# A minibinder against a clostridial winged helix-turn-helix regulator

We start with a 68-residue, three-helix minibinder, modelled against a winged helix-turn-helix transcriptional regulator from Clostridium.

The target sequence: MSNTTEILVSASMFGKLYSKMIMEVADKYSMNKVEVDILLFLNNNPKYDTAKDIVELRGIAKSYVSKSVDKLVAKNFLSIHADKEDRRVIHLKVENLAGEVIKEALEAQRKYVDTIYNGISKEEEEVLKEIVNKMLSNIKKEL

The starting binder: SEEDEEIVKLLQLIILARFAIAPPKSPSFGGIEFIEYQIDEFISIVQKNEDNPKQQIKELIELLKELV

The binder's first helix lies against the target's N-terminal helix, around I7, A11 and F14, and reaches the target's C-terminal residues L128, V132, M135 and L136. The second helix runs along that same N-terminal helix and meets a more polar region around target K33, N44 and R58. The third helix touches the target's C-terminal end.

Every structure and every effect on binding here comes from computation, with nothing measured. In each round, we change the best design so far and compare the result with it.

## The first helix

Round 1 is Q12->G, and predicted affinity is lower. The glutamine rests against target I7, which glycine hardly reaches. Binder L16 also loses target S10, and binder E36 loses its hydrogen bond to target S19, although new contacts form elsewhere. Glycine probably costs both packing surface and helix stability.

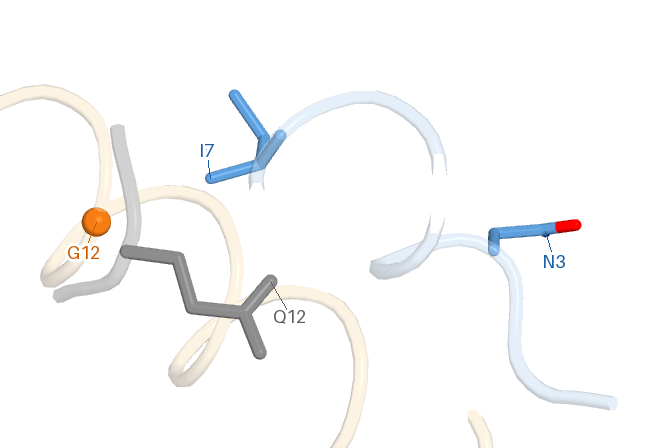
Q12->G beside target N3 and I7, with the old side chain in gray, the new one in orange and target residues in blue. Each close-up shows one of several predicted models, with close polar atoms joined by dashes; the text counts only contacts that most of the models share.

In round 2, I21->E is predicted to be tolerated, with no real gain or loss. Isoleucine contacts target L128, K129 and V132, and glutamate keeps the first two. Its carbon stem may supply enough packing, and new contacts from binder L10, L16 and F19 may offset the rest. We stay with isoleucine.

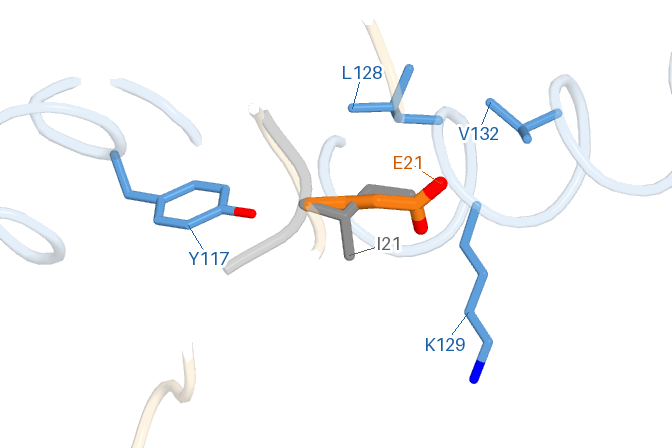
I21->E with target Y117, L128, K129 and V132.

## Across the first and second helices

Round 3 combines I14->L/A17->P/E36->D, and the variant underperforms in silico. Leucine keeps target M135 and L136 and adds V132 and I139, while proline only grazes the target. Aspartate retains the salt bridges to target K33 and R58 but, being one carbon shorter, loses the hydrogen bond and packing with target S19. That loss could matter, as could a proline inside a helix, but this round cannot separate them.

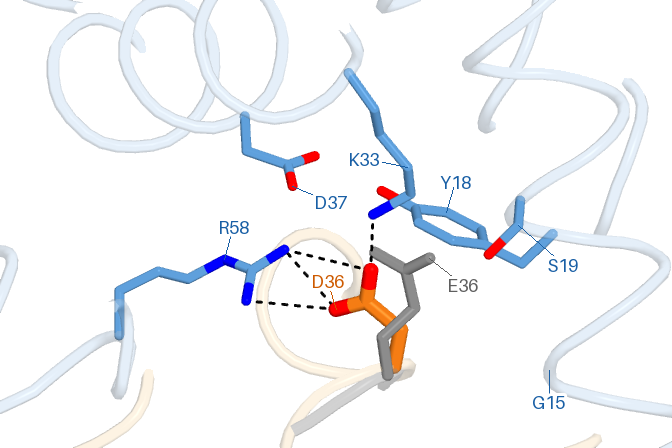
E36->D among target Y18, S19, K33, D37 and R58.

With A17->V/F34->K/F42->L in round 4, predicted affinity is far lower. The model cannot place this binder reliably, so we have only the old contacts to go on. Binder F34 sits among target F41, N45, L57 and R58, where lysine would replace a ring with a positive charge beside an arginine. Binder F42 covers target I7 and A11, and A17 just reaches target V132. Any of the three changes could contribute.

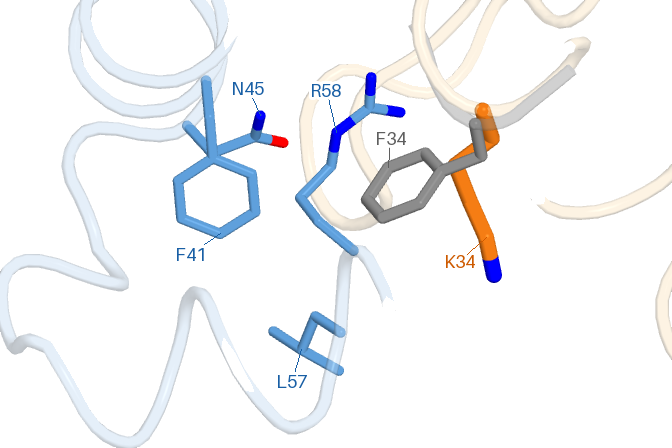
F34->K with target F41, N45, L57 and R58.

For round 5 we have A17->L/E36->I/F42->W, which is predicted to be severely damaging. Again, no dependable binding position emerges. Isoleucine cannot make the glutamate's salt bridges or hydrogen bond, and the other two changes add bulk near target V132 and A11. Lost polar partners and crowding are both plausible explanations.

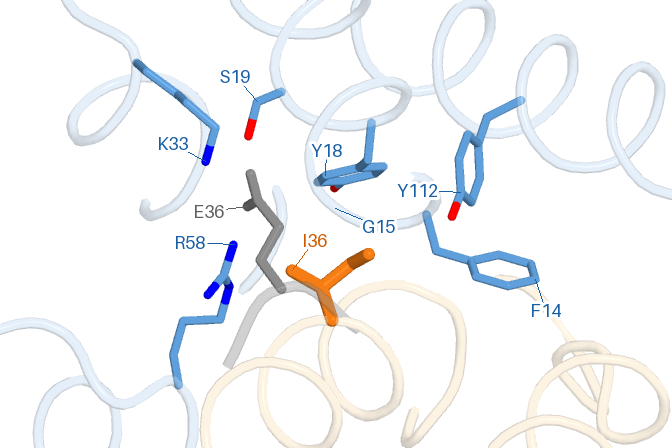
E36->I near target Y18, S19, K33 and R58.

Round 6 takes A17->P alone, and it underperforms in silico. Where alanine brushes target V132, proline leans on target L128. But binder L16 loses target F14, binder I21 loses target V132, and binder L64 loses target I139. Proline lacks the backbone NH that a helix uses for hydrogen bonding, so it probably disturbs how its neighbors sit. It may account for some of the loss in round 3.

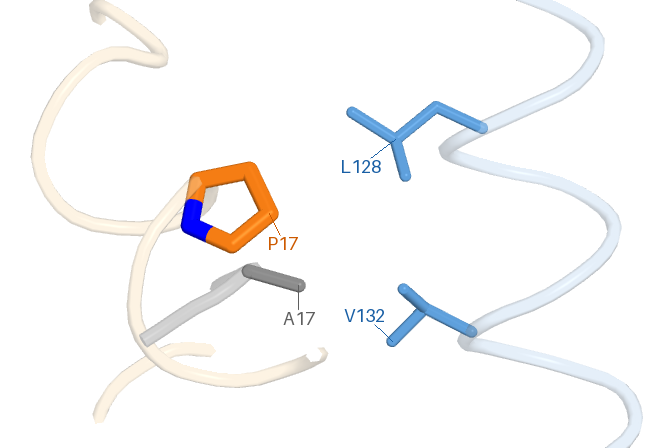
A17->P beside target L128 and V132.

## Around target L8

Round 7, L11->Q/I43->M/E50->Q, gives much lower predicted affinity. The bound arrangement is too uncertain to interpret. Beforehand, binder I43 packs against target L8 and S12, while binder L11 and E50 only skim target I139 and T4, respectively. Making L11 polar might weaken the binder's own packing, and flexible methionine might fit less snugly, but the contacts do not settle it.

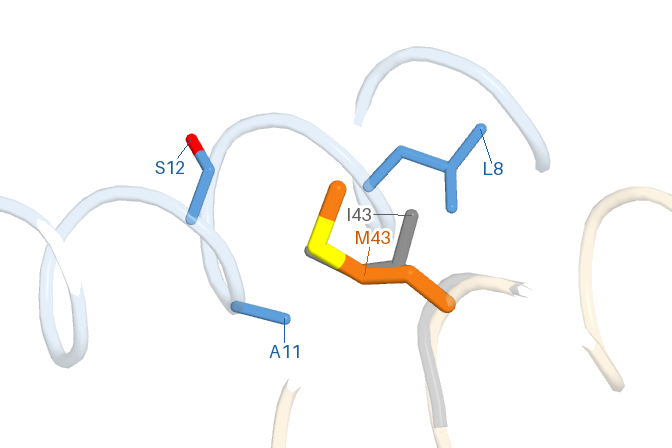
I43->M with target L8, A11 and S12.

Q47->K, in round 8, is predicted to be neutral. Both side chains lie against target L8. That contact presumably uses the carbon stem they share, leaving the tip free to be charged or uncharged. The glutamine stays.

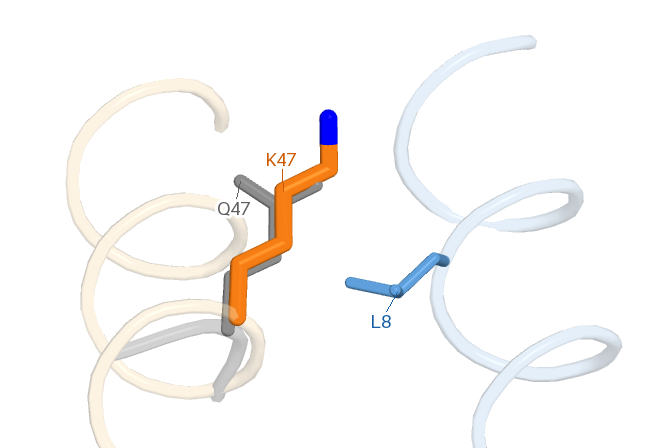
Q47->K next to target L8.

Next door, round 9 makes V46->L, and predicted affinity is lower. Leucine contacts target L8 just as valine does, but binder L13 loses target I7. The larger side chain may nudge the helices out of their fit, so more hydrophobic bulk is no guarantee of better packing.

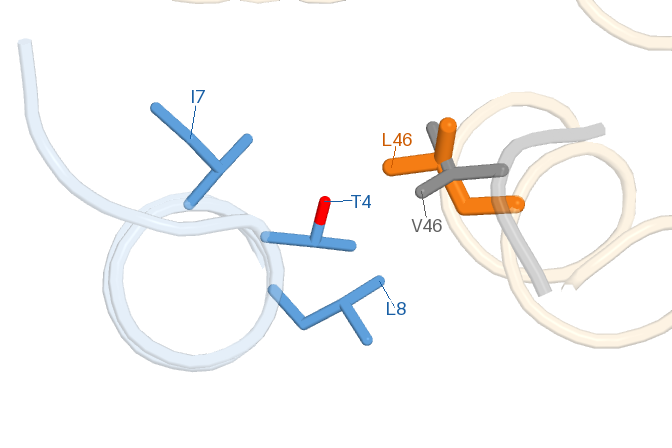
V46->L with target T4, I7 and L8.

## The start of the second helix

In round 10, I32->L outperforms the best design so far in silico. Isoleucine touches target Y18, Q109 and Y112, whereas leucine here touches only the last two, so the contacts do not explain the gain. Leucine branches farther from the backbone and generally suits a helix better, which may help. We carry L32 forward.

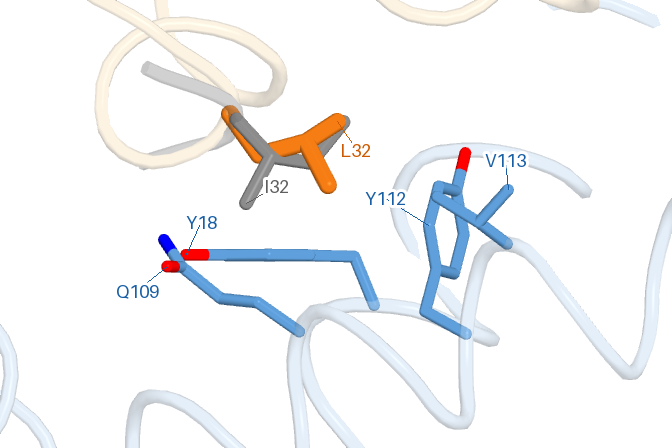
I32->L among target Y18, Q109, Y112 and V113.

Round 11 brings F19->L/E36->Y/L64->M and is predicted to be very damaging. Tyrosine packs against target Y18 and K33 but gives up the glutamate's salt bridges. Position 19 loses its faint contact with target F14, and position 64 keeps target L136 but loses I139. The whole binder shifts, pulling its E33 off target N44 and its F34 off target N45 and L57. Losing the acid is a reasonable suspect, though the other changes may share responsibility.

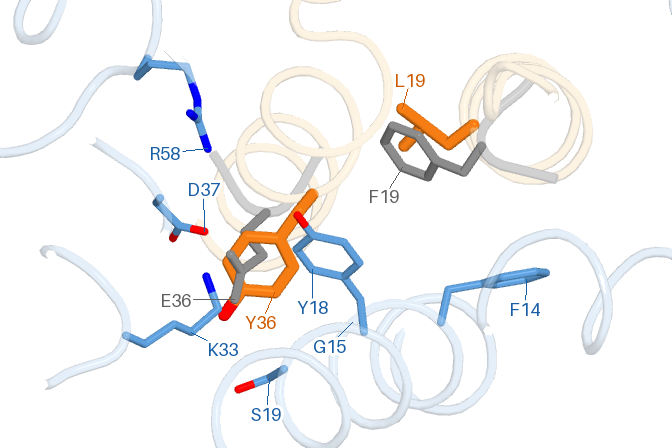
E36->Y and F19->L with target F14, Y18, S19, K33 and R58.

## Toward the ends of the chains

With K9->L in round 12, predicted affinity is higher. Lysine only brushes target N3, and leucine adds a similarly light touch on target I7. The clearer differences are nearby: binder Q12 now packs against target T4 and hydrogen-bonds to it, and binder L16 gains target I7. Binder I43 and Q47 meanwhile let go of target L8. Leucine may help the first helix settle against the target's N-terminus, and we keep it.

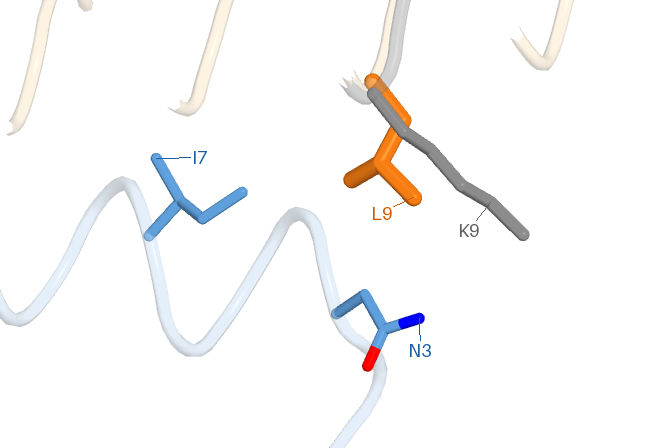
K9->L beside target N3 and I7.

Round 13 is E3->K/L10->Q/V68->E, a set predicted to be advantageous. Position 3 goes from no stable contact to resting against target E142, where a positive charge is a sensible neighbor, although no salt bridge appears. Position 10 trades a glancing contact with target M135 for packing against target I139, which binder L11 now also contacts. Position 68 loses its slight hold on target L136. We cannot credit any single change, and all three go forward.

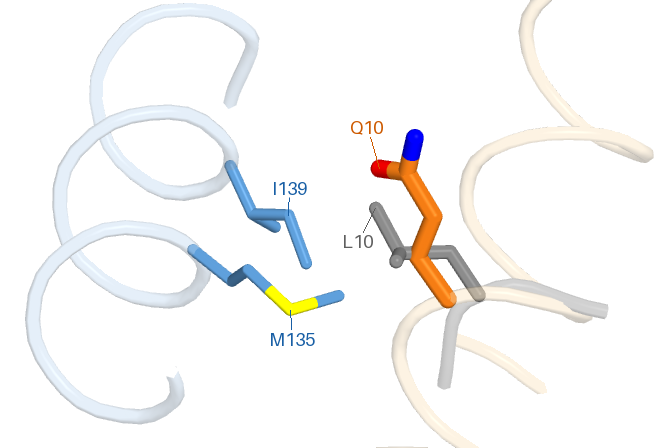
L10->Q with target M135 and I139.

## Along the target's N-terminal helix

In round 14, F42->Y underperforms in silico. Phenylalanine now covers target I7, L8 and A11, and tyrosine keeps only L8 and A11. Binder Q12 also loses its hydrogen bond to target T4, and binder I21 loses target V132. The added hydroxyl probably fits poorly in this closely packed, nonpolar spot.

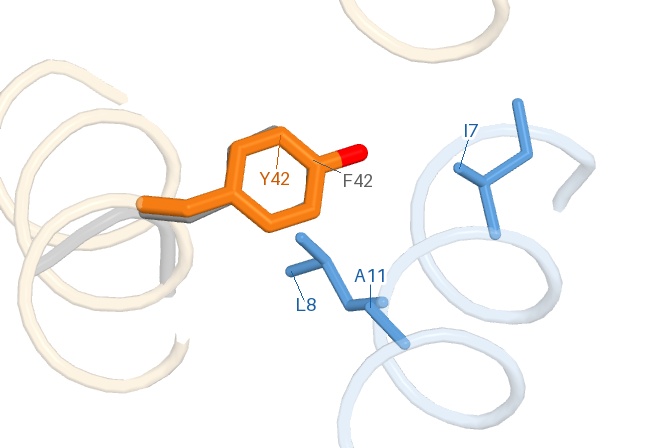
F42->Y against target I7, L8 and A11.

Round 15 combines A20->V/S28->T/F42->R, and predicted affinity is drastically lower. No trustworthy complex comes out of the model. Binder A20 normally lies against target F14 with a backbone hydrogen bond to target Y117, and valine could crowd that approach. Arginine would put a charge on the hydrophobic patch under binder F42. Binder S28 has only a marginal contact with target N45, but none of the three is tested alone.

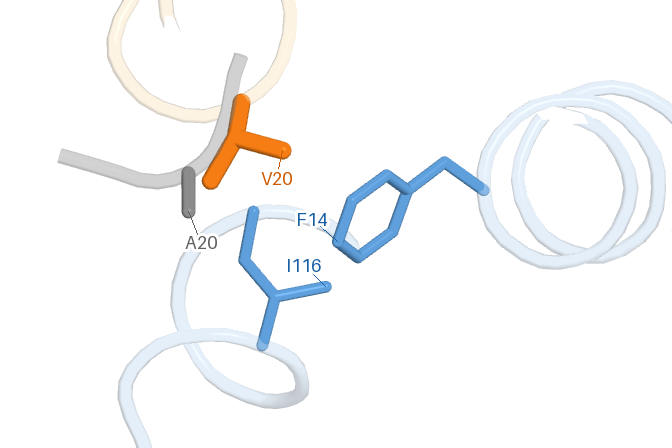
A20->V near target F14 and I116.

## Beside target R58 and V132

L13->I/R18->A/Y37->G, in round 16, is predicted to be damaging. Position 13 loosens its contact with target I7, alanine no longer reaches target V132, and glycine gives up the tyrosine's packing against target R58 and G59. All three positions lose surface contact, which probably outweighs the new packing from binder P24 and I43.

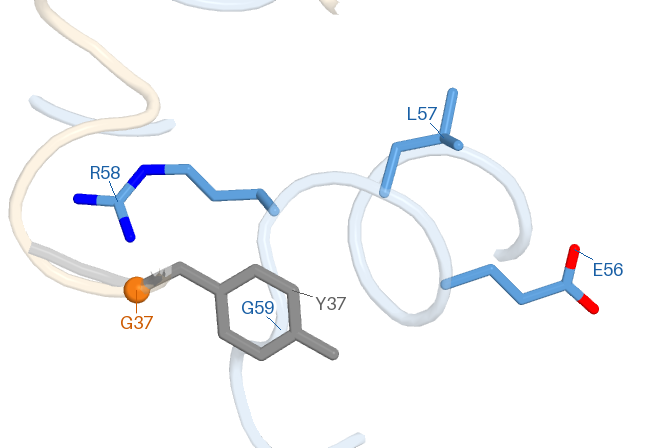
Y37->G with target E56, L57, R58 and G59.

Round 17 makes I14->A/R18->Y/Y37->R, and the design underperforms in silico. Isoleucine packs against target M135, L136 and I139, whereas alanine merely grazes target V132 and L136. Tyrosine at 18 preserves the contact with target V132. Arginine at 37 hydrogen-bonds to the backbone of target L57, but loses target G59 and sits against the like-charged target R58. Binder Q12, E33 and F34 also lose contacts. Reduced packing at 14 and charge repulsion at 37 are both candidate causes.

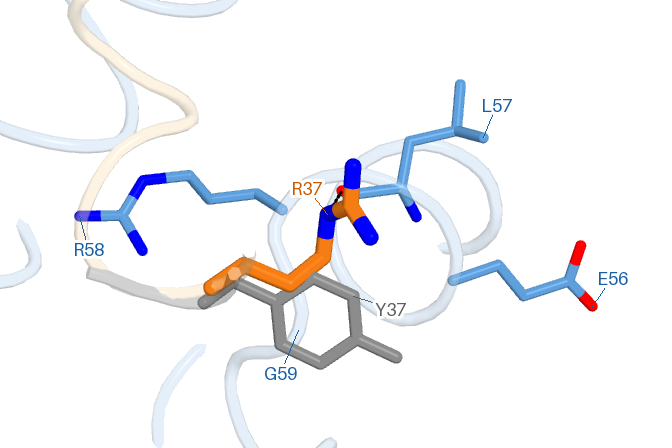
Y37->R beside target E56, L57, R58 and G59.

## The patch at target I7, L8 and A11

For F42->I in round 18, predicted affinity is far lower. Isoleucine loses target I7 and scarcely reaches target L8 and A11. Binder Q12 comes away from target T4, and binder L13 from target I7. Hydrophobicity alone seems insufficient: taken with the tyrosine result, this suggests a site suited to a flat, wholly nonpolar ring that also supports the first helix's contacts.

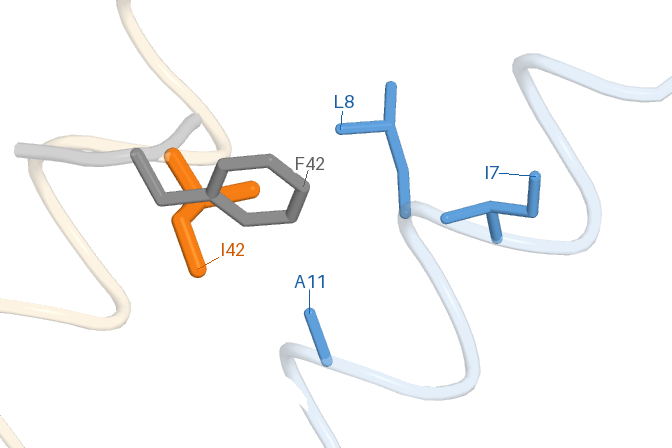
F42->I with target I7, L8 and A11.

## What this target wants from a binder

The best design overall comes from round 13 and carries E3->K/K9->L/L10->Q/I32->L/V68->E. Its predicted affinity is far higher than that of the starting design, and its interface is modelled with confidence.

Its sequence: SEKDEEIVLQLQLIILARFAIAPPKSPSFGGLEFIEYQIDEFISIVQKNEDNPKQQIKELIELLKELE

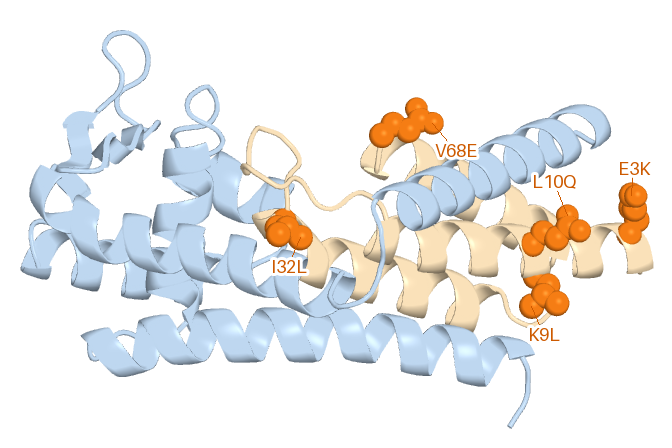
The whole final complex, with the target in pale blue, the binder in pale orange and the side chains that differ from the start as orange spheres.

Along the target's N-terminal helix, the predictions favor closely fitted nonpolar side chains. The clearest case is binder F42 over target I7, L8 and A11, supported by binder L13, L16, I39 and V46. They also favor leucine at binder position 9, glutamine at 12 beside target T4 and I7, and leucine at 32 against target Q109 and Y112.

In the polar region, the modelled interface uses binder E36 to pair with target K33 and S19, and binder E33 to hydrogen-bond to target N44, N45 and Q109. The rings of binder F34 and Y37 pack against target R58. Variants replacing binder residues 34, 36 or 37 all do worse in silico, though always with other changes present. The same caution applies to keeping binder I14 against target M135, L136 and I139, and a small residue at binder position 20 near target F14. Binder K3, Q10 and E68 are favored as a set, and positions 21 and 47 each tolerate the charged residue tried.

The predictions argue against glycine at binder position 12, proline at 17, the bulkier leucine at 46, and either tyrosine or isoleucine in place of the phenylalanine at 42.